# Fitting a nanobody to a helical site on a DUF4496 protein

A binder at this site has to meet two kinds of chemistry within a small area. One helix displays alanines and isoleucines, which offer nonpolar surface but no side-chain hydrogen bonds. Beside them, a proline-containing loop leads into another helix bearing an arginine, a glutamine and a glutamate, polar groups that are costly to bury without partners.

The target is a DUF4496 domain-containing protein from Aristophania vespae, and the sequence used may be one domain of it. The binder is a nanobody of 118 residues. Every structure here is a computed model, and each gain, loss or lack of change in binding is an estimate rather than a measurement.

Target sequence: MTRAELIARLINDLPSLPPRQVEAAFQKIMDIIAQNLADGNRVELRGFGSFGLRGHSAHEGRNPKTGAKVTVEQKKVPYFRAGKKLKKVVDQLHKDT

Starting nanobody: QVQLQESGGGLVQAGGSLRLSCAGSGRSLSDHYVAWFRQAPGKEREFVSSISYDGEILVYRDSVKGRFTIARDNAANAVYLQMNSLKPEDTAVYYCAAEDPDGNWKYWGQGTQVTVSS

This is the structural model for those sequences.
């Protein structure tokens, strides 16, 4: 499912809302999440999950060409962690076969 | 203000195809969501399909998915509805509409008749 397909589904499911407002709201949500992660903040969506940064600890290494000490900067990447309720929804769907 | 003119309607046998055109004038359609609606005799007007400004977001009512394709051509200032595998229940007057900045379907064409015979 692409961004465009997800927005098209929202427009279809929310027929009382103007399509351009649905698209704008979706984009605003994504921008707010992205900005908060860039600022080092978490985004918690109770009942669904959370977005945060995950990184490796900073450590000391050596330049392989010179032998000089360097600090290897902590690398942070965005990640999503599913909440308990979302995990239950997915587990329940698999059990109803 | 934008003015809309539909064309391409007509009589076609079931299983046939038609291509509707919605030509804009006065202003460019490139800043507008454009939609097709249809109205059969004695029924309320219903949404058929819409296309976003950049053509990325395409919406279809369930009964036309896989049969109808909406597209836009900014150079021609036009939006199209390709209708394949037509059924008698597709018989209606088809209207194109353009959204204003507030999200209302403000600009409407006069409609084009599509009649699908069995």
């Amino acid at each position: 499912m692409t961004r465009a397909e997800l927005i098209a589904r929202l427009i279809n499911d929310l027929p009382s809302l103007p399509p351009r407002q649905v698209e704008a709201a979706f984009q605003k949500i994504m921008d707010i999440i992205a900005q908060n992660l860039a600022d080092g903040n978490r985004v918690e969506l109770r009942g669904f999950g959370s977005f945060g940064l995950r990184g490796h600890s900073a450590h000391e290494g050596r330049n392989p060409k010179t032998g000089a000490k360097v600090t290897v900067e902590q690398k942070k990447v965005p990640y999503f962690r599913a909440g308990k309720k979302l995990k239950k929804v997915v587990d329940q769907l698999h059990k109803d076969t | 203000q934008v003015q809309l003119q539909e064309s391409g309607g007509g009589l076609v046998q079931a299983g046939g195809s038609l291509r509707l055109s919605c030509a804009g004038s006065g202003r460019s359609l490139s800043d507008h969501y454009v939609a097709w609606f249809r109205q059969a005799p004695g029924k309320e007007r219903e949404f058929v399909s819409s296309i976003s400004y950049d053509g990325e977001i395409l919406v279809y009512r369930d009964s036309v998915k896989g049969r109808f394709t909406i597209a836009r051509d900014n150079a021609a200032n036009a939006v199209y509805l390709q209708m394949n595998s037509l059924k008698p229940e597709d018989t209606a007057v088809y209207y194109c509409a353009a959204e204003d900045p507030d999200g209302n379907w403000k600009y409407w064409g006069q409609g084009t008749q599509v009649t699908v015979s069995s």

Numbering is sequential along each chain and follows no antibody scheme. In the starting model, the nanobody's CDR2 loop lies against the target helix carrying Ala4, Ile7, Ala8, Ile11 and Asn12, while CDR1 and CDR3 gather around the target's Pro19, Arg20, Gln21 and Glu23. Each variant is built on the best design so far, called the incumbent, and compared with it.

## CDR2 and CDR3 across the two helices

The first variant is V59Y/P101V. The binder's Val59, in CDR2, packs against the target's Ala8, Ile11 and Asn12, while Pro101 in CDR3 only grazes the target's Arg20. Predicted binding is weaker, and the starting design remains the incumbent. The variant has no reliable docked position from which to read contacts. Tyrosine may be too large for the space valine fills, though the replacement at 101 could also be responsible.

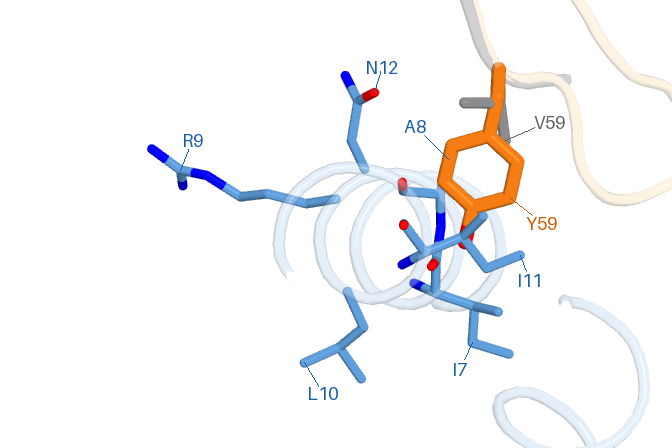
V59Y is laid onto the earlier design's pose near target Ala8, Ile11 and Asn12, with the old side chain gray, the new one orange and target residues blue. Only one of the repeated predictions is pictured each time, with dashes for its possible hydrogen bonds; only those that persist from model to model count as bonds in the text.

P101Y changes only the CDR3 proline at the edge of the target's Arg20. Predicted affinity rises, making this variant the incumbent. Tyr101 brushes Arg20 as lightly as proline did, so the contacts do not explain the gain.

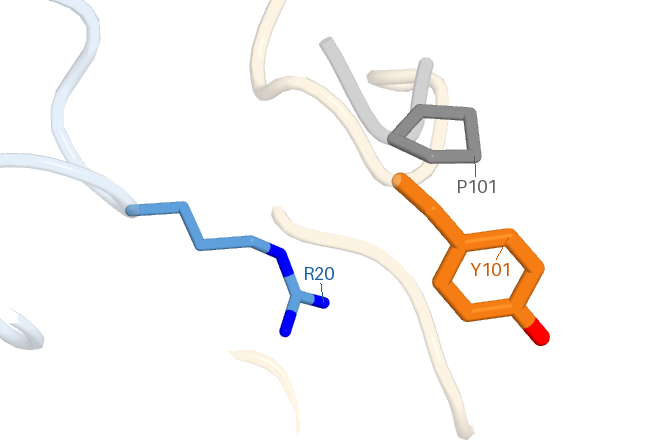
P101Y is shown beside the target's Arg20.

Y53F/I57N alters two CDR2 residues. Tyr53 rests on the target's Arg20, and Ile57 spans both target helices, touching Ala4, Ile7, Ala8 and Glu23. The pair is predicted to diminish binding sharply and is dropped. No dependable pose emerges. Phenylalanine keeps the ring at 53, whereas asparagine puts a polar amide on a mostly nonpolar patch, so I57N is the likelier cause, although it is not tested alone.

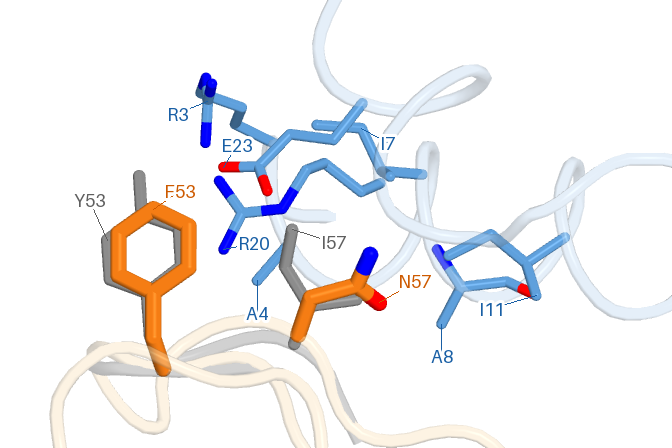
I57N and Y53F are overlaid on the earlier pose, with target Ala4, Ile7, Ala8, Arg20 and Glu23 among the residues drawn.

## The surface around the target's Pro19 and Arg20

In Y33W/Y53G, two binder tyrosines are replaced. Tyr33 in CDR1 packs on the target's Pro19 and Arg20 and hydrogen-bonds to Glu23, while Tyr53 leans on Arg20. Predicted affinity increases, and both replacements join Tyr101 in the incumbent.

Trp33 keeps the contacts of the tyrosine, including the hydrogen bond, and adds packing on the target's Ile11 and Glu23. Gly53 makes no lasting contact, and the binder's Val59 loses its packing on target Asn12. An indole offers a broader face while still carrying a hydrogen-bond donor, and removing the side chain at 53 may ease crowding around Arg20. Either could underlie the gain.

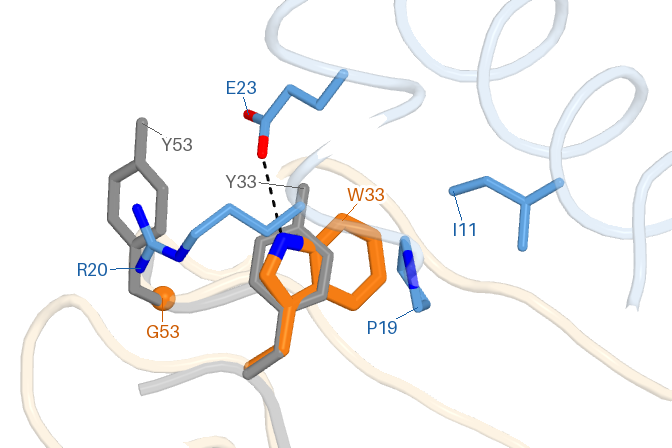
Y33W and Y53G are shown with target Ile11, Pro19, Arg20 and Glu23.

G103P replaces a CDR3 glycine that skims the target's Pro18 and Arg20. Predicted affinity falls, so glycine stays. Pro103 packs on Pro18 and the binder's Tyr101 settles onto Arg20, but the backbone hydrogen bond from binder Asp102 to target Gln21 disappears. Proline restricts the backbone far more than glycine does and probably reshapes the loop, at a cost that the extra packing does not repay.

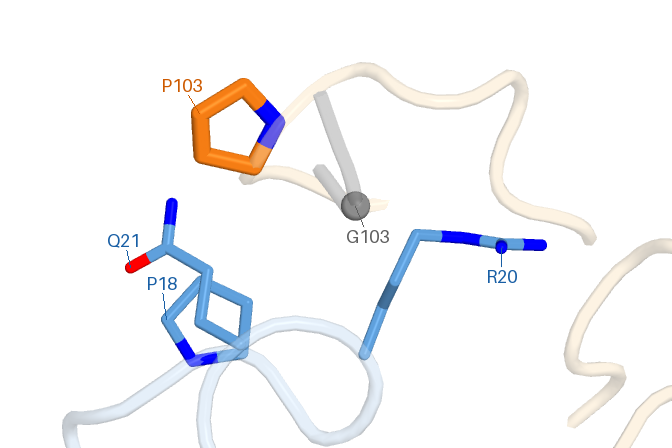
G103P is shown with target Pro18, Arg20 and Gln21.

## Backbone contacts and the rim

D31Q/E56Y changes Asp31 in CDR1, which has a backbone hydrogen bond to the target's Arg20, and Glu56 in CDR2, which just reaches the target's Ala4. Predicted binding is about the same, and the incumbent is kept. Gln31 preserves the bond, and Tyr56 remains marginal. The binder's Asp54 now lies near the like-charged target Glu23. Neither replaced side chain seems to matter much, though opposing effects could cancel.

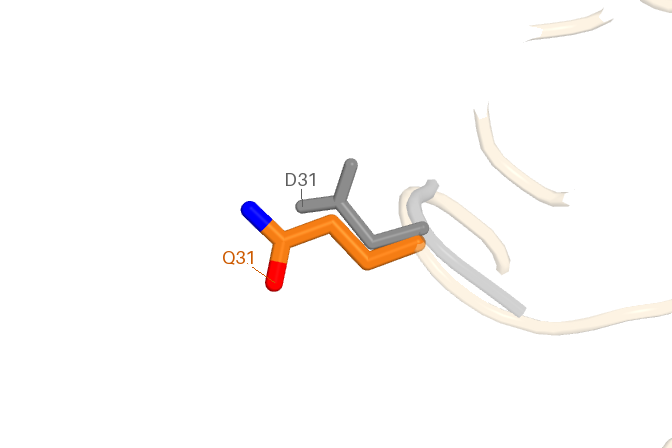
D31Q is shown with no target residue close enough to be drawn.

D102S removes a negative charge from CDR3, at the residue whose backbone hydrogen-bonds to the target's Gln21. Predicted affinity is essentially unchanged, and Asp102 is retained. Ser102 makes the same bond, which suggests that the main chain supplies this contact without needing the carboxylate.

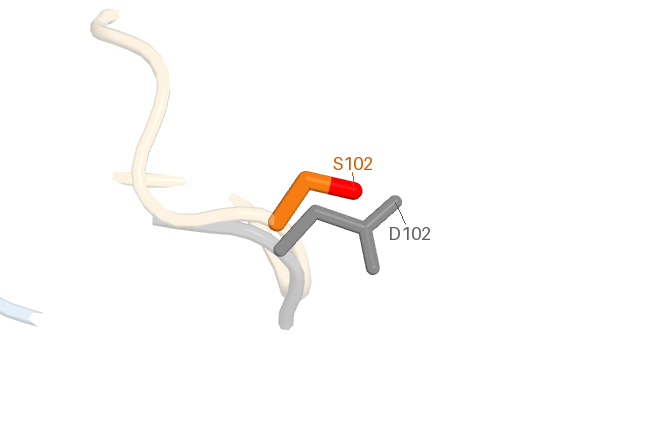
D102S is shown without target residues, since none is near enough to draw.

## CDR3 and the charge on the target's Arg20

E99Q/G103I makes two replacements in CDR3. Glu99 packs against the target's Arg20 and forms a salt bridge with it, while Gly103 lightly touches Pro18 and Arg20. Predicted binding is much weaker, and the variant is set aside. Its placement on the target is uncertain. Glutamine cannot balance the arginine's charge, and isoleucine adds bulk and backbone restriction where there was a glycine. Both are plausible penalties, and this pair cannot separate them.

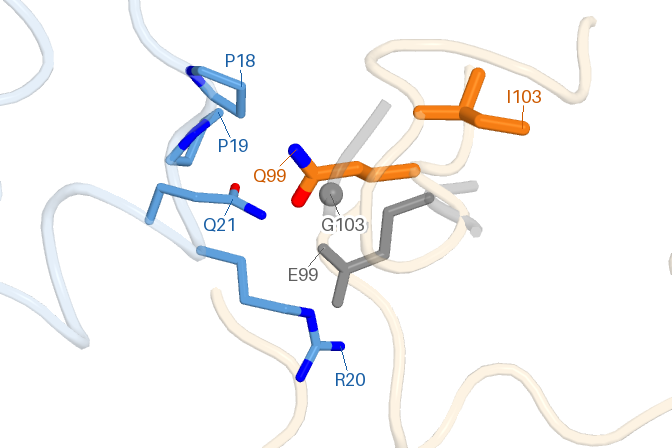
E99Q and G103I are shown with target Pro18, Pro19, Arg20 and Gln21.

E99D/Y101P shortens the acid that pairs with the target's Arg20 and returns Tyr101, in slight contact with the same arginine, to proline. This combination is predicted to boost binding and becomes the incumbent, carrying Trp33 and Gly53 along.

Asp99 keeps the salt bridge without the glutamate's packing, and Pro101 stays peripheral. The binder's Asp100 regains a backbone hydrogen bond to Arg20 that it had in the starting design. A shorter acid may let the loop sit closer to the arginine, and proline may help hold that shape. Since tyrosine beat proline earlier, the preference at 101 may depend on its neighbors, or Asp99 may outweigh its loss.

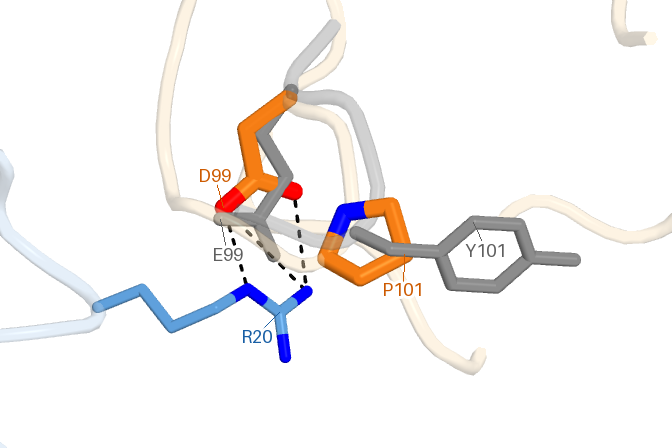
E99D and Y101P are shown around the target's Arg20.

## The target's nonpolar patch and its border

V59W puts the largest aromatic side chain in place of the CDR2 valine that packs on the target's Ala8 and Ile11. Predicted affinity decreases steeply, and Val59 stays. The model cannot settle on a bound arrangement. This time the effect belongs to position 59 alone, and together with the earlier tyrosine it suggests too little room against the helix for a large ring.

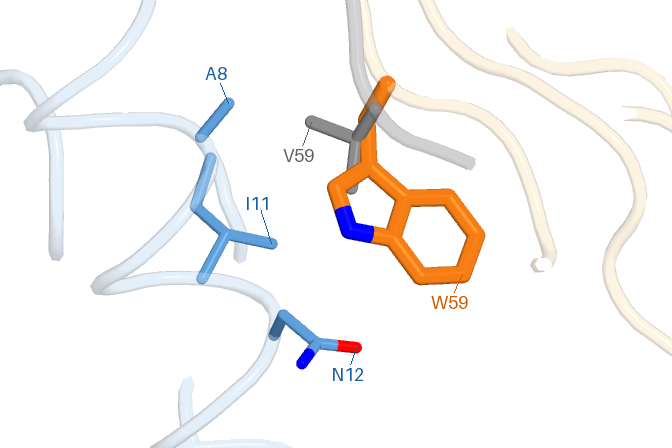
V59W is shown with target Ala8, Ile11 and Asn12.

I57K/G103P replaces the CDR2 isoleucine lying on the target's Ala4, Ile7, Ala8 and Glu23, along with the CDR3 glycine near Pro18 and Arg20. Predicted binding is far weaker, leaving the incumbent in place. No trustworthy pose is found. G103P was unfavorable by itself but still docked, so lysine probably adds a penalty. Although it could in principle pair with Glu23, its charge would sit among nonpolar side chains.

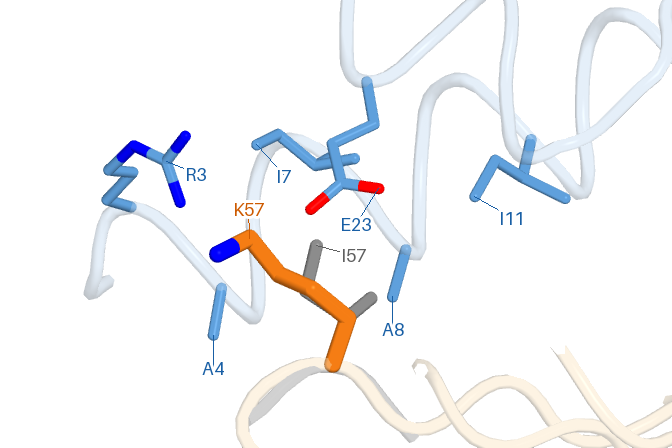
I57K is superimposed on the earlier pose, near target Ala4, Ile7, Ala8 and Glu23.

I57L/D102I swaps that same isoleucine for its isomer and replaces Asp102, whose backbone bonds to the target's Gln21. Predicted affinity falls a long way, and neither replacement is kept. Leu57 still touches the target's Ala4, Ile7 and Glu23 but misses Ala8, while Ile102 preserves the backbone bond. Leucine branches one carbon farther out and may fit the helix less well. A nonpolar side chain at 102 could carry its own cost.

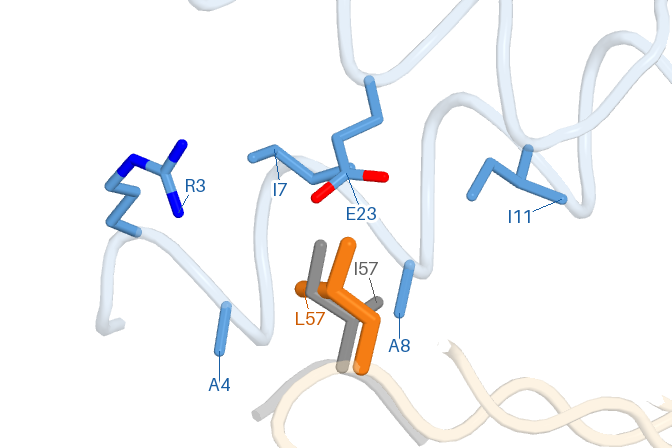
I57L is shown with nearby target residues, including Ala4, Ile7, Ala8 and Glu23.

W33L/P101I replaces the CDR1 tryptophan, which covers the target's Ile11, Pro19, Arg20 and Glu23 and hydrogen-bonds to the last of these, together with the CDR3 proline that grazes Arg20. The variant is predicted to diminish binding greatly and is discarded. Its docking is too uncertain to describe. Leucine has neither a flat ring nor a donor for Glu23, which is a likely reason, though isoleucine may also disturb CDR3.

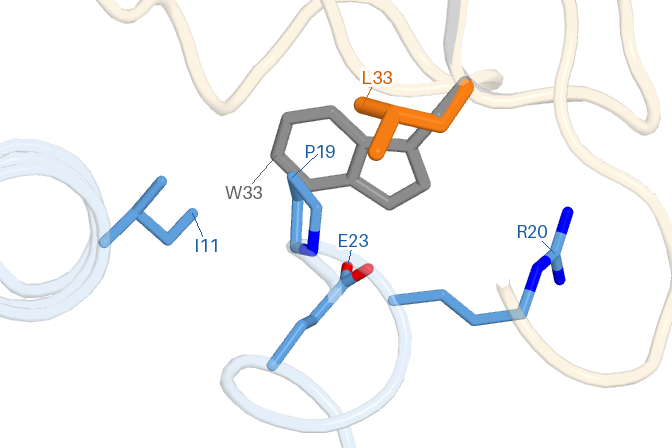
W33L is laid onto the earlier pose beside target Ile11, Pro19, Arg20 and Glu23.

W33D changes that tryptophan alone, placing an acid at the position that contacts both Arg20 and Glu23 of the target. Predicted affinity decreases markedly, so Trp33 remains. Again there is no credible pose. Any attraction to Arg20 is probably outweighed by the lost ring packing and by repulsion from Glu23.

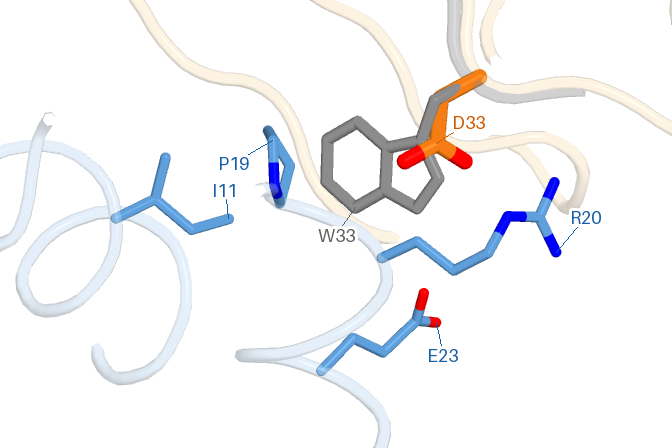
W33D is overlaid on the earlier pose with target Ile11, Pro19, Arg20 and Glu23.

## Contact residues and neighboring CDR2 positions

L58K/D99E replaces Leu58 in CDR2, which has only a glancing contact with the target's Ala8, and lengthens Asp99, the salt-bridge partner of the target's Arg20. Predicted binding is much weaker, and the incumbent stands. Lys58 remains marginal. Glu99 keeps the salt bridge and packs on Arg20, but the binder's Asp100 loses its backbone bond to that residue. This mirrors the E99D/Y101P result and supports the idea that the shorter acid suits the loop. Earlier incumbents carried Glu99, however, so Lys58 may account for much of the drop.

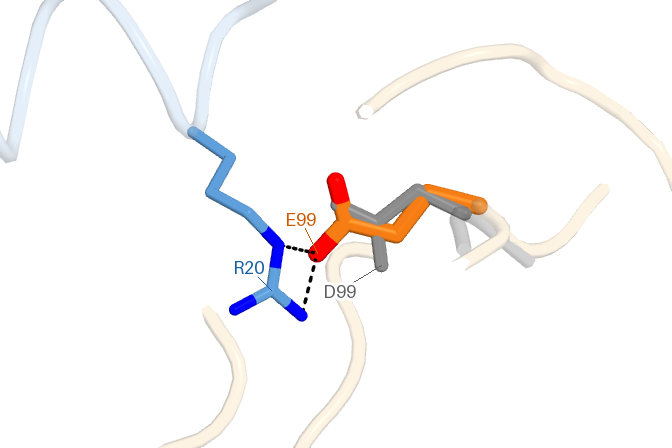
D99E is shown beside the target's Arg20.

I57F brings an aromatic ring to the CDR2 position that contacts the target's Ala4, Ile7, Ala8 and Glu23. Predicted affinity falls sharply, and isoleucine is retained. Like leucine, Phe57 keeps the other contacts but loses Ala8. With no second replacement involved, this suggests that being nonpolar is not enough here and that the shape of isoleucine matters.

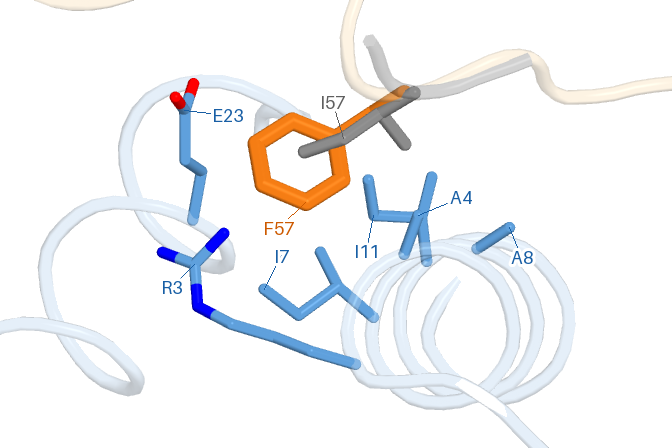
I57F is shown with the target residues around it, including Ala4, Ile7, Ala8 and Glu23.

W33Y/E56D restores tyrosine in place of the tryptophan lying on the target's Ile11, Pro19, Arg20 and Glu23, and shortens Glu56, which skirts the target's Arg3 and Ala4. Predicted affinity holds about level, so the incumbent is unchanged. Tyr33 packs on Pro19 and Arg20 and hydrogen-bonds to Glu23 but does not reach Ile11. Asp56 packs on Ala4, while the binder's framework Tyr60 loses its backbone bond to target Asn12. Either ring appears workable at 33, unless Asp56 masks a loss, so the earlier gain from Y33W/Y53G cannot be credited to tryptophan alone.

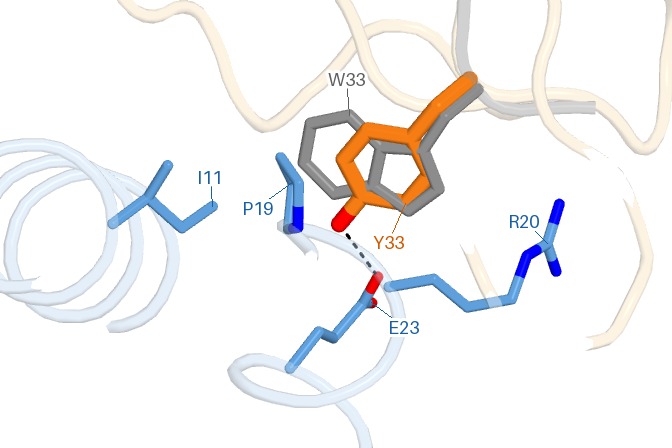
W33Y is shown with target Ile11, Pro19, Arg20 and Glu23.

## The whole interface

The best design overall is the one produced by E99D/Y101P. It differs from the start by Y33W/Y53G/E99D, since position 101 has returned to proline. Its predicted binding is far stronger than that of the starting nanobody, and the modelled interface is of moderate confidence.

Final nanobody: QVQLQESGGGLVQAGGSLRLSCAGSGRSLSDHWVAWFRQAPGKEREFVSSISGDGEILVYRDSVKGRFTIARDNAANAVYLQMNSLKPEDTAVYYCAADDPDGNWKYWGQGTQVTVSS

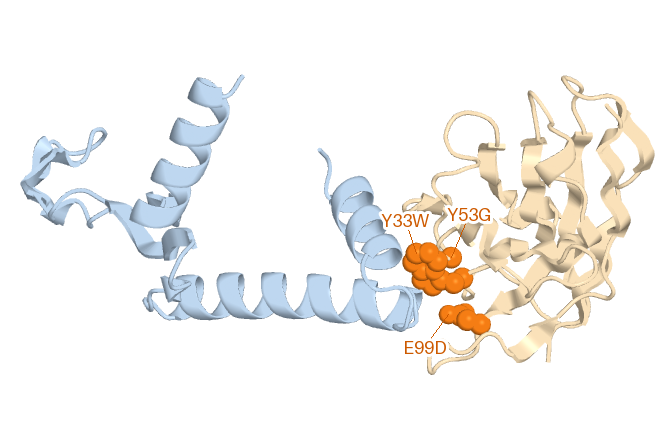
The whole final complex is shown with the target pale blue, the binder pale orange and the side chains that differ from the start as orange spheres.

On the target's nonpolar helix, the predictions favor compact, branched binder side chains: isoleucine at 57 over Ala4, Ile7 and Ala8, and valine at 59 over Ala8 and Ile11. At 33 they favor an aromatic ring with a donor, tryptophan or tyrosine, to cover the target's Pro19 and Arg20 and bond to Glu23. The binder's Trp105 also packs on Pro19 but was never varied.

For the target's Arg20, the favored partner is an acid at binder position 99, with aspartate in the best combination. Backbone hydrogen bonds complete the interface, from binder residues 31 and 100 to target Arg20, from 102 to Gln21 and from 60 to Asn12. Binder positions 31 and 56 appear tolerant, 102 accepts serine, and 53 can do without a side chain, at least alongside Trp33.

The clearest things to avoid, according to the predictions, are large rings at binder positions 57 and 59, aspartate at 33 and proline at 103. Paired replacements also argue, less firmly, against leucine or polar residues at 57, leucine at 33, lysine at 58 and removing the charge at 99.